The target was the archaeal chemotaxis protein CheY. Its site comprised a helix near the N-terminus, the start of the C-terminal helix, and neighbouring loops.

Target sequence: MAKILVVDDSFDDLETIKQVLETKKHEVTVATNGAQALNAAKITNFDLILLDIQMPTLSGYDLIGLLKEKMNGRTKVVFVSIIPRREADLTEVDGFIQKPFSPKAVLEEVGRMLAA

Starting antibody Fv: VH: EVQLQESGPSLVKPSQTLSLTCSVTGDSVSKLSFSWIRKFPGNKLEYMGYISSSGVTYYHPSLKSRISITRDTSKNQYYLQLNSVTTEDTATYYCASIVLGVWGAGTTVTVSS VL: DIVLTQSPATLSVTPGDSVSLSCRASQSVDQFVHWYQQKSHESPRLLIKYADKLVSGIPSRFSGSGSGTDFTLSINSVETEDFGMYFCQQFLDYPITFGGGTKLEIK

Backbone model:
């Protein structure tokens, strides 16, 4: 069981990821924007953050820098994005899930991150 | 409450393009994904694909070369195009929100010369 | 593709009977199965999410169970409005697939 933050402005994607991770008994916090994500990270030390790159106002690239300043170094970060893996800058993250994703893809990447 | 209604031709000739519209009403529909599913004679269901609230599409691999799913968010309408149809594309076509579990009434399309 | 096999194809019962409908997957789909009901001339109606979660507004005589490859939809004391087609759907992985259906009919 892990504490996981999911940041995405899409209801369907947030709900799907939340439901999928809760089948494995993870404690899931959701945020629809950068402000909510930063507020959540002040309150809780997350084991894993799933972070959409393309969001209004503050992109996942910008947000990861702000999150890392507020968290310990143990937290893993995974981008979840419509951007093809080969076009995404993955230098600041530990993993990647490309949209459209299946529940299987989510579980596999999350499992890989938490096993490390 | 979300409601979906399919519309389009009931008869299409082989080799033509099938074009269907899903009209959606309800609160917060711009945040939902919509799927197209068809039911063949004999009650077999096939998931054709979806379009997400951000415009990302998924297509069934067997249809990928001839399917297109698009939308007009200002009208809350979602569109299916299926190119180069054959009689094997005769089916009842549904649009649906899988997350909500809500399906349209379906529209029956016959592909016949 | 993950194949879902529903059995029996047809189940004939008298109102008041309790029944179980089977859905078996060709490989594990974990808990990622939905159950639908479709009556003649109606849209499919979602009954059960994630193998065992009853959808709000669905009568409590419906229940779901199973994980992995073997799933069951149960109806305790079938009512006349329950006759129709029942489908299972897996959504663990693409392509999303459906079972062939079970027809529940009056004996």
């Amino acid at each position: 069981m892990a504490k996981i933050l999911v940041v995405d402005d899409s209801f369907d994607d947030l709900e799907t990821i939340k439901q999928v991770l809760e089948t494995k008994k993870h404690e899931v916090t959701v945020a629809t924007n950068g402000a909510q994500a930063l507020n959540a990270a002040k309150i809780t030390n997350f084991d894993l953050i799933l972070l959409d790159i393309q969001m209004p106002t503050l992109s996942g690239y910008d947000l990861i820098g702000l999150l890392k300043e507020k968290m310990n170094g143990r937290t893993k970060v995974v981008f979840v994005s419509i951007i093809p893996r080969r076009e995404a800058d993955l230098t600041e993250v530990d993993g990647f899930i490309q949209k459209p994703f299946s529940p299987k893809a989510v579980l596999e990447e999350v499992g890989r991150m938490l096993a490390a | 409450e979300v409601q979906l209604q399919e519309s389009g031709p009931s008869l299409v000739k082989p080799s033509q393009t099938l074009s269907l519209t899903c009209s959606v009403t309800g609160d917060s529909v711009s945040k939902l994904s919509f799927s197209w599913i068809r039911k063949f004679p004999g009650n077999k269901l096939e998931y054709m694909g979806y379009i997400s609230s951000s415009g990302v599409t998924y297509y069934h691999p067997s249809l990928k070369s001839r399917i297109s799913i698009t939308r007009d968010t200002s009208k809350n309408q979602y569109y299916l195009q299926l190119n180069s149809v054959t009689t094997e594309d005769t089916a009842t076509y549904y649009c649906a929100s899988i997350v909500l579990g809500v399906w349209g009434a379906g529209t029956t399309v016959t592909v016949s010369s | 593709d993950i194949v879902l096999t529903q059995s029996p194809a047809t189940l004939s019962v008298t109102p008041g009977d309790s029944v179980s409908l089977s859905c078996r997957a060709s490989q594990s789909v974990d808990q990622f199965v939905h159950w639908y009901q479709q009556k003649s001339h109606e849209s499919p109606r979602l009954l059960i999410k994630y193998a065992d979660k009853l959808v709000s507004g669905i009568p409590s005589r419906f229940s779901g169970s199973g994980s992995g490859t073997d799933f069951t939809l149960s109806i305790n004391s079938v009512e006349t409005e329950d006759f129709g087609m029942y489908f299972c759907q897996q959504f663990l992985d693409y392509p999303i697939t459906f079972g062939g259906g079970t027809k529940l009919e009056i004996k």

All structures and binding effects described here were computed, not measured. Numbering runs sequentially along each chain. Antibody residues are marked VH or VL, and unmarked residues belong to CheY. Each variant was built on and compared with the template, the best design up to that point.

In the starting model, VH met S10, F11 and D12, along with the loop residues I82 and P100. VL lay across both helices and formed salt bridges with K24 and K104.

Carrying VL L92F + VL Y94W, the complex was predicted to be far more stable than the starting design. In CDR-L3, the new phenylalanine kept leucine's packing and backbone hydrogen bond with K104 and also reached P103. The tryptophan retained tyrosine's contacts with F101 but no longer leaned on S102, while VH V99 gained contact with E15. Aromatic rings pack well against proline, which may have helped, though neither replacement was tested alone. This variant became the template.

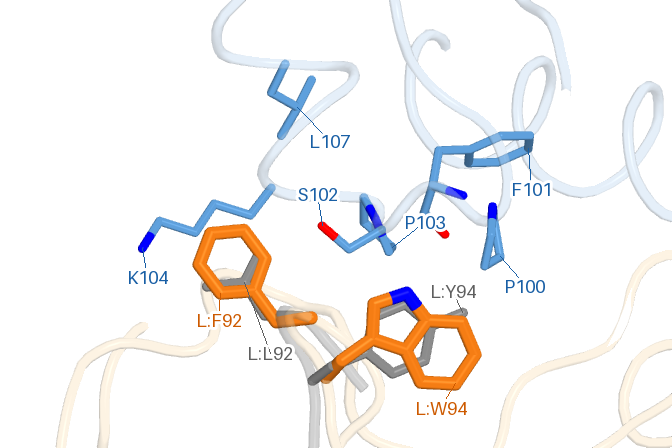
VL L92F + VL Y94W beside F101, P103 and K104, with old side chains in gray, new ones in orange and target residues in blue. Only one of the repeated predictions is pictured each time, with dashes for its possible hydrogen bonds; the text counts only contacts that most of the models share.

Grafting VH Y58T + VL Q31P onto the template greatly loosened its predicted grip. The CDR-H2 tyrosine had rested on P100, whereas the CDR-L1 glutamine only grazed T23. The variant could not be placed reliably on CheY, so its contacts were unknown. Losing the ring or constraining CDR-L1 with proline might each have contributed.

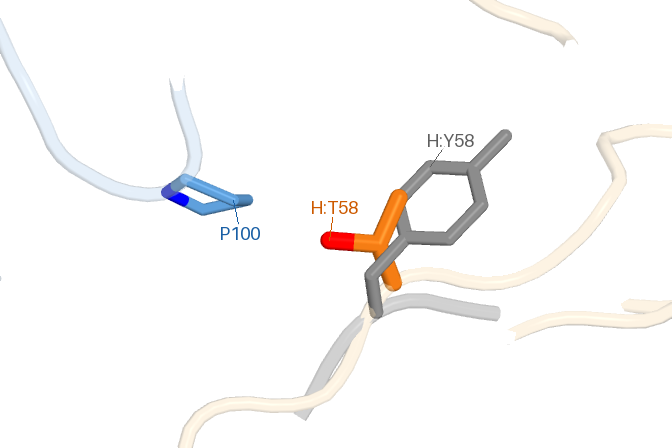
VH Y58T next to P100 of CheY.

For VH V56I + VL F92Q, the prediction was weaker binding than the template's. Isoleucine in CDR-H2 kept the contact with I82 and added K99. Glutamine still held K104 but gave up P103, and VL F32 slipped off T23. A flexible polar side chain was probably a poorer cover for the proline than the ring had been.

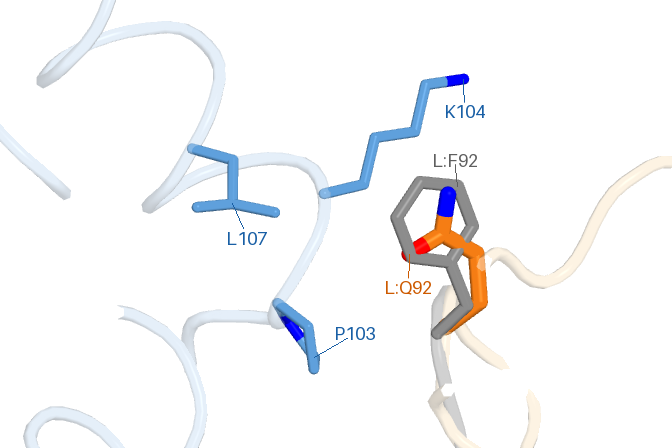
VL F92Q with P103, K104 and L107 of CheY.

With VH S33Y + VL Q31L + VL F92D, the modelled complex appeared less stable than the template. In CDR-H1, tyrosine exchanged serine's side-chain hydrogen bond to D12 for one to D13, and VH S53 lost its bond to S10. Leucine settled against T23 as VL F32 left it. Aspartate made only glancing contact with S102, P103 and K104, losing the backbone hydrogen bond, which suggested that a negative charge near K104 could not stand in for packing.

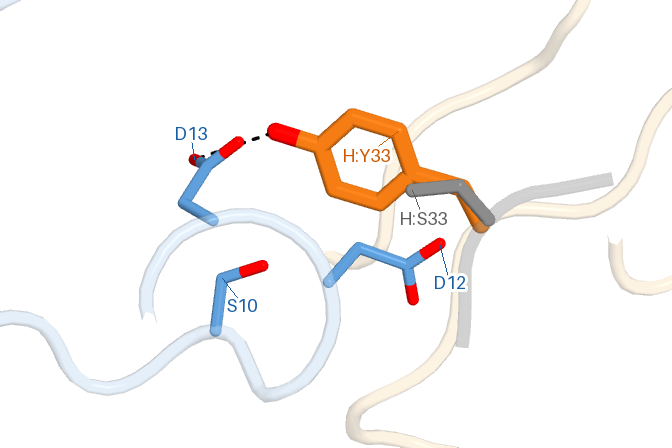
VH S33Y beside S10, D12 and D13 of CheY.

Introducing VH S53G + VL Y50Q loosened the template's computed hold on CheY. Glycine removed the CDR-H2 hydroxyl that had bonded to S10. In CDR-L2, tyrosine had lain against Q19, whereas glutamine merely brushed Q19 and T23. VH V56 gained P100 and VH V99 lost E15. Either the missing hydrogen bond or the missing ring could have accounted for the decline.

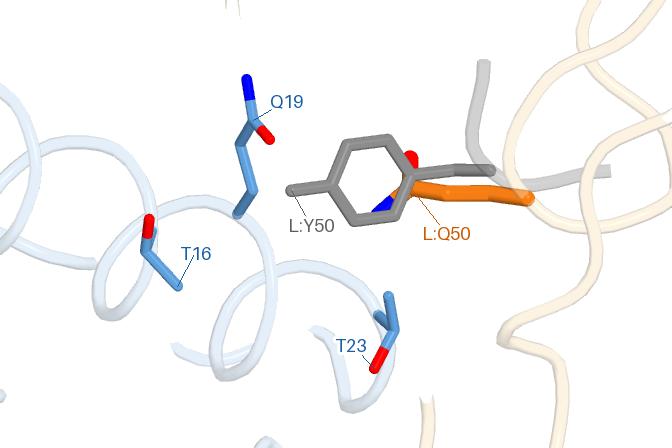
VL Y50Q facing T16, Q19 and T23 of CheY.

The variant VH L32G + VL F91M + VL D93E was predicted to bind far more weakly than the template. Glycine gave up leucine's contact with F11, and methionine scarcely reached P103, where phenylalanine had packed. Glutamate preserved the salt bridge to K104, but neighbouring VL W94 lost its hydrogen bond to the F101 backbone. CDR-L3 may therefore have shifted even though its charge was conserved.

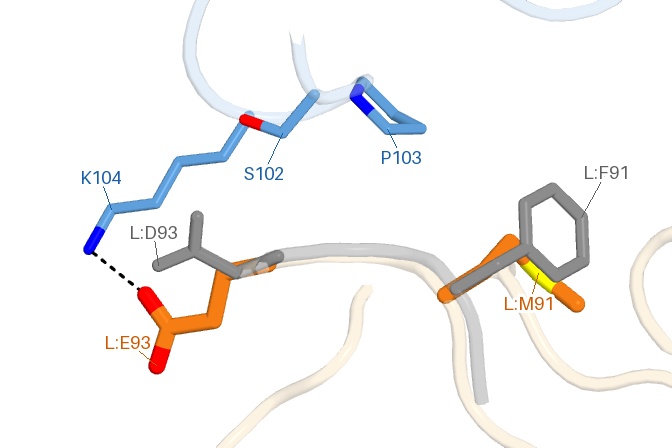
VL D93E + VL F91M near S102, P103 and K104 of CheY.

Carrying VH S53E + VL K53N + VL W94N, the complex was computed to be much less stable than the template. Glutamate still bonded to S10 but brought its negative charge close to D13. In CDR-L2, asparagine lost only lysine's faint contact with Q19, while in CDR-L3 it lost both tryptophan's packing and its hydrogen bond with F101. Charge repulsion and an uncovered F101 were both plausible costs.

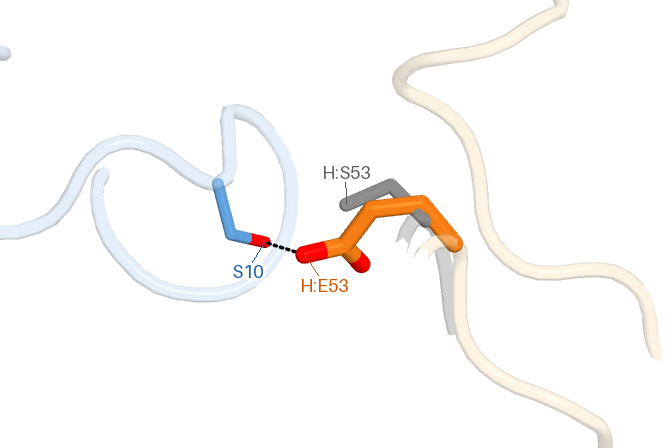
VH S53E next to S10 of CheY.

Grafting VH S33T + VL F92L + VL D93N onto the template sharply weakened its predicted grip. The replaced residues had respectively bonded to D12, covered P103 and K104, and paired with the charge of K104. No dependable bound arrangement emerged, so new contacts could not explain the result. Although each replacement looked conservative, together they added a branch beside D12 and removed a ring and a charge.

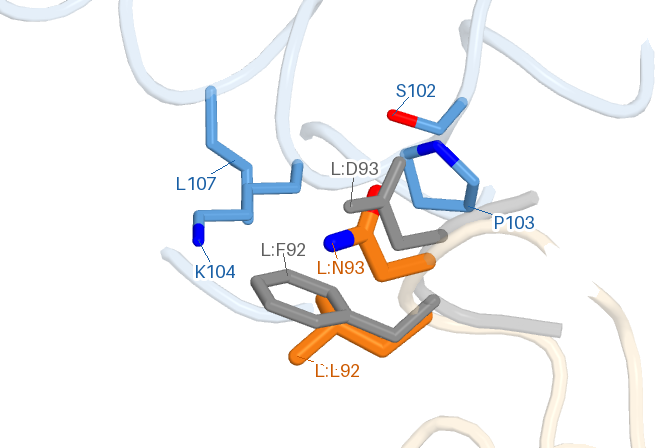
VL F92L + VL D93N with S102, P103, K104 and L107 of CheY.

For VH L100K + VL Y50T + VL D93Q, predicted binding fell far below the template's. The CDR-H3 leucine had just skimmed F11, and lysine found no lasting partner. Threonine lost tyrosine's packing against Q19, and glutamine reduced the K104 salt bridge to a hydrogen bond. Other contacts with F11, E15 and the F101 backbone also disappeared, suggesting a disturbance across both chains.

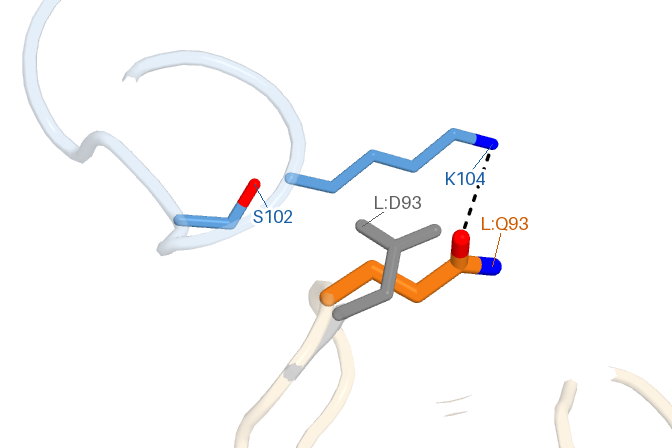
VL D93Q beside S102 and K104 of CheY.

With VH S33G + VL Q31F, the modelled complex looked less stable than the template. Glycine kept the backbone hydrogen bond to D12 but lost serine's side-chain contacts, and VH Y50 bonded to D12 instead of resting on P100. The new phenylalanine took over T23 from VL F32, and VL W94 lost its bond to F101. The new contacts apparently did not repay those surrendered.

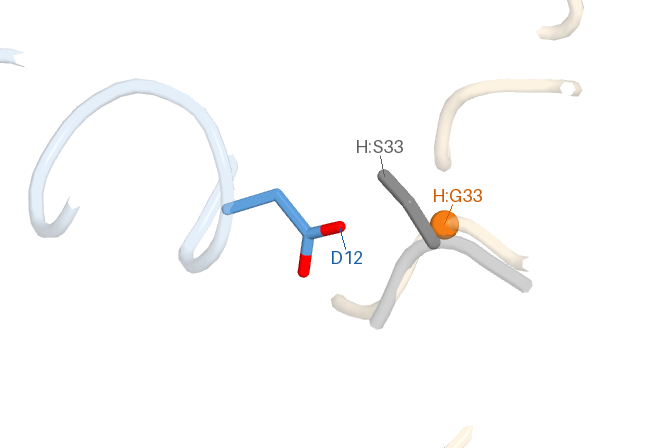
VH S33G next to D12 of CheY.

Placing VL F32W + VL F92D + VL W94M in the template greatly loosened its computed hold. The CDR-L1 tryptophan kept phenylalanine's contacts with V20, T23, P103 and L107 and added K24. However, aspartate only brushed the start of the C-terminal helix, methionine let go of F101, and VL D93 lost its salt bridge. The disengagement of CDR-L3 seemed the likelier cause.

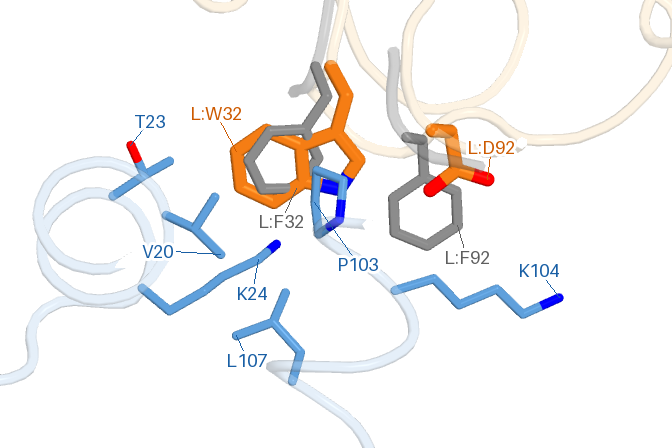
VL F32W + VL F92D among V20, T23, K24, P103, K104 and L107 of CheY.

The variant VH L100P + VL D30Y + VL D93H was expected to bind far more weakly than the template. Proline lost leucine's marginal contact with F11. Tyrosine in CDR-L1 traded the K24 salt bridge for packing on T23 and L107, both of which VL F32 relinquished. Histidine stayed against K104 without a salt bridge. New hydrogen bonds from VL Q31 to Q19 seemingly could not offset the loss of both charge pairs.

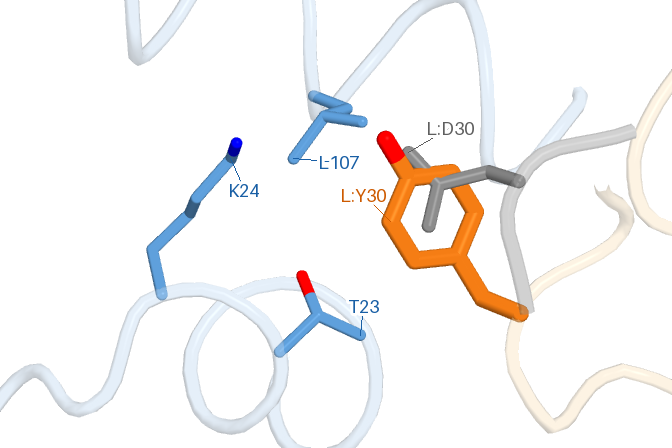
VL D30Y near T23, K24 and L107 of CheY.

Carrying VH Y50V + VL F91N + VL F92Y, the complex was predicted to be less stable than the template. Valine in CDR-H2 no longer reached P100. Both CDR-L3 phenylalanines had lain on P103, but asparagine hardly met it and tyrosine held only K104. Reduced nonpolar cover over the two prolines was a reasonable explanation, though the share of each replacement was unclear.

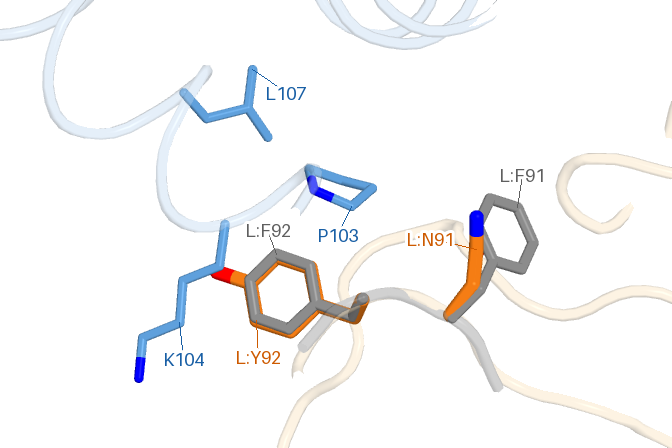
VL F92Y + VL F91N with P103, K104 and L107 of CheY.

Grafting VH Y50F + VH V99L + VL F92W onto the template tightened its predicted grip. Phenylalanine stayed on P100, so that contact did not need the hydroxyl. In CDR-H3, leucine kept E15 and packed against F11 in place of D12, a better match for a hydrocarbon side chain. Tryptophan preserved the contacts with P103 and K104 and extended to L107. Elsewhere, VH K31 met F11, VH S53 bonded to D12, and VL Q31 settled on T23. Broader hydrophobic packing probably helped, although no single replacement could be credited. This variant became the template.

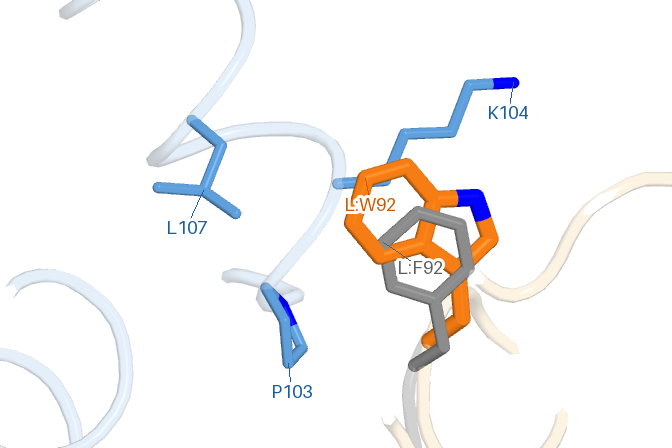
VL F92W beside P103, K104 and L107 of CheY.

For VH S53I + VH S54G + VL D30N, the prediction was much weaker binding than the new template's. Isoleucine lost all of serine's hydrogen bonds to S10 and D12, while VH position 54 had no stable contact before or after. Asparagine remained at the fringe of K24 and could not form the salt bridge. Polar anchors on both chains were thus removed, which likely explained the drop.

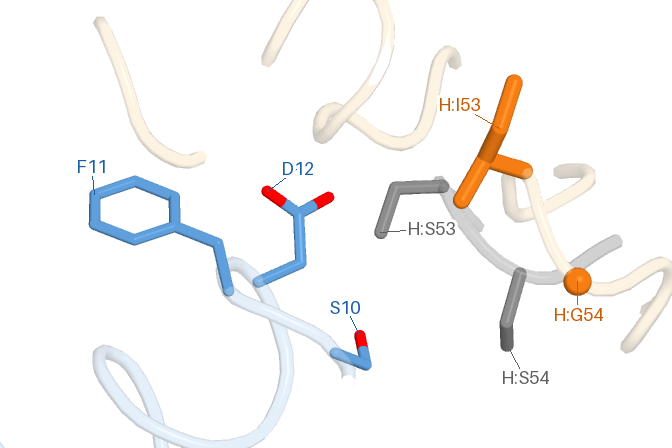
VH S53I + VH S54G near S10, F11 and D12 of CheY.

With VH S54K + VL Q31L + VL W92Y, the modelled complex appeared about as stable as the template. At a previously idle CDR-H2 position, lysine formed a salt bridge with D9, lay against S10 and bonded to the backbone of Q54. Leucine had less contact with T23 than glutamine, and tyrosine kept P103 and K104 but fell short of L107. Gains and losses may have cancelled, and the template was retained.

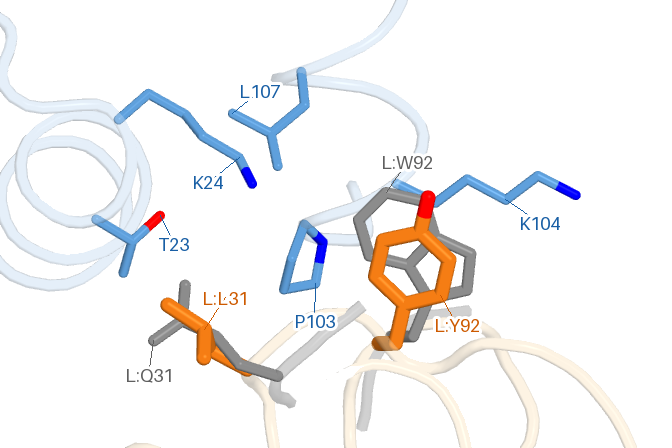
VL W92Y + VL Q31L with T23, P103, K104 and L107 of CheY.

Introducing VH L32D + VL F91P + VL W92Y left the template's computed grip essentially unchanged. Aspartate lost leucine's packing on F11, proline only grazed P103, and tyrosine again covered P103 and K104 without L107. Hydrogen bonds from the VH S33 backbone to D12 and from VH S53 to S10 also went, while VH V56 gained K99. The contacts did not explain why so many losses were tolerated, and the replacements were not carried forward.

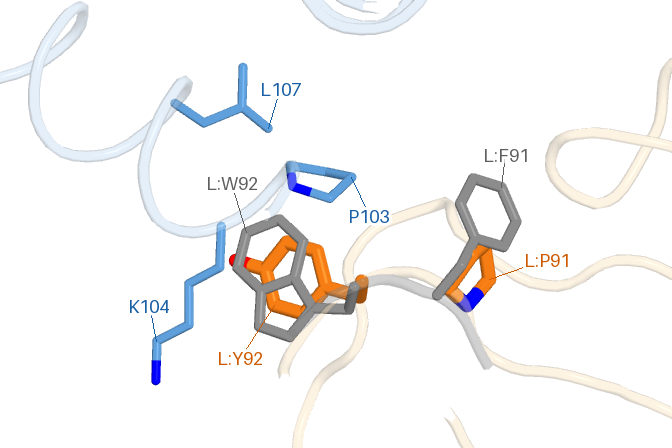
VL W92Y + VL F91P beside P103, K104 and L107 of CheY.

The variant VH Y58K + VL Y50N + VL F91Y was predicted to bind far more weakly than the template. Lysine still lay on P100, and the new CDR-L3 tyrosine on P103. Asparagine kept T23 but lost the hydrogen bond to Q19. VL Q31 also left T23, while VH K31 gained a backbone bond to D12. These modest changes did not fully explain so large a drop, though the two lost rings may have packed better than their replacements.

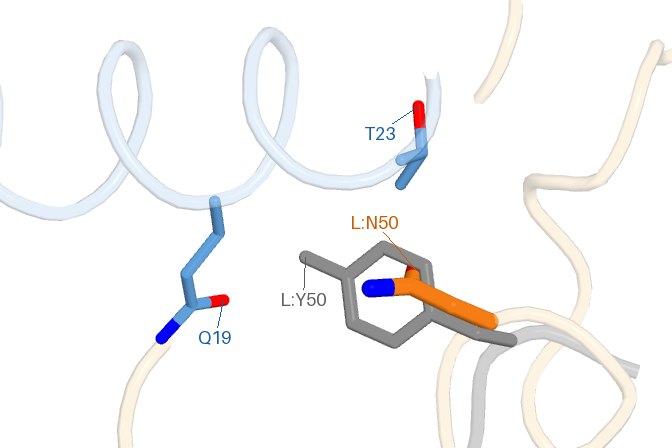
VL Y50N facing Q19 and T23 of CheY.

The best design overall carried VH Y50F + VH V99L + VL L92W + VL Y94W relative to the starting Fv, and was predicted to bind far better than it.

Final sequence: VH: EVQLQESGPSLVKPSQTLSLTCSVTGDSVSKLSFSWIRKFPGNKLEYMGFISSSGVTYYHPSLKSRISITRDTSKNQYYLQLNSVTTEDTATYYCASILLGVWGAGTTVTVSS VL: DIVLTQSPATLSVTPGDSVSLSCRASQSVDQFVHWYQQKSHESPRLLIKYADKLVSGIPSRFSGSGSGTDFTLSINSVETEDFGMYFCQQFWDWPITFGGGTKLEIK

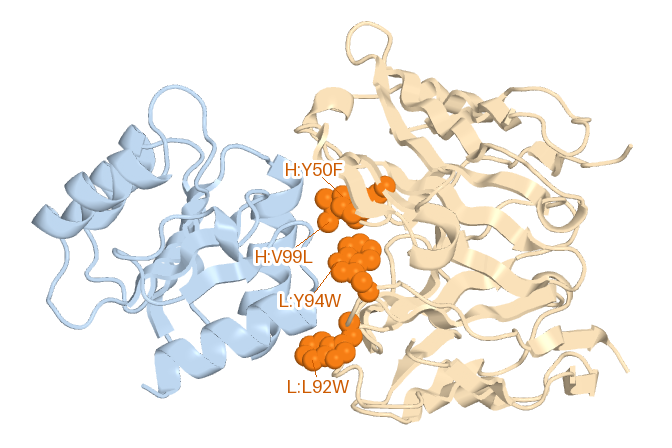
The whole final complex, with CheY in pale blue, the Fv in pale orange and the side chains that differ from the start as orange spheres.

Taken together, the predictions favored an aromatic CDR-L3 over the stretch from P100 to L107. Tryptophan at VL 92 spanned P103, K104 and L107, and tryptophan at VL 94 packed on F101 and bonded to the target backbone. Tyrosine at VL 92 was tolerated in the variants where it still covered P103. Around these, VL F32 bridged the two helices, VL Y50 met Q19 and T23, VH F50 and VH Y58 lay on P100, and VH L99 supplied a nonpolar partner for F11. The favored polar anchors were aspartates at VL 30 and VL 93, facing K24 and K104, and small serines at VH 33 and VH 53, bonding to the patch formed by S10 and D12.

Because replacements always came in groups, these preferences remained inferences. The predictions argued against removing or resizing the anchoring side chains, placing an acid at VH 53 near D13, or giving up the rings at VH 58, VL 50, VL 92 and VL 94. Extra bulk at VL 30 or VL 31 tended only to take T23 from VL F32. What they favored was wider hydrophobic cover with the serine hydrogen bonds and both salt bridges left intact.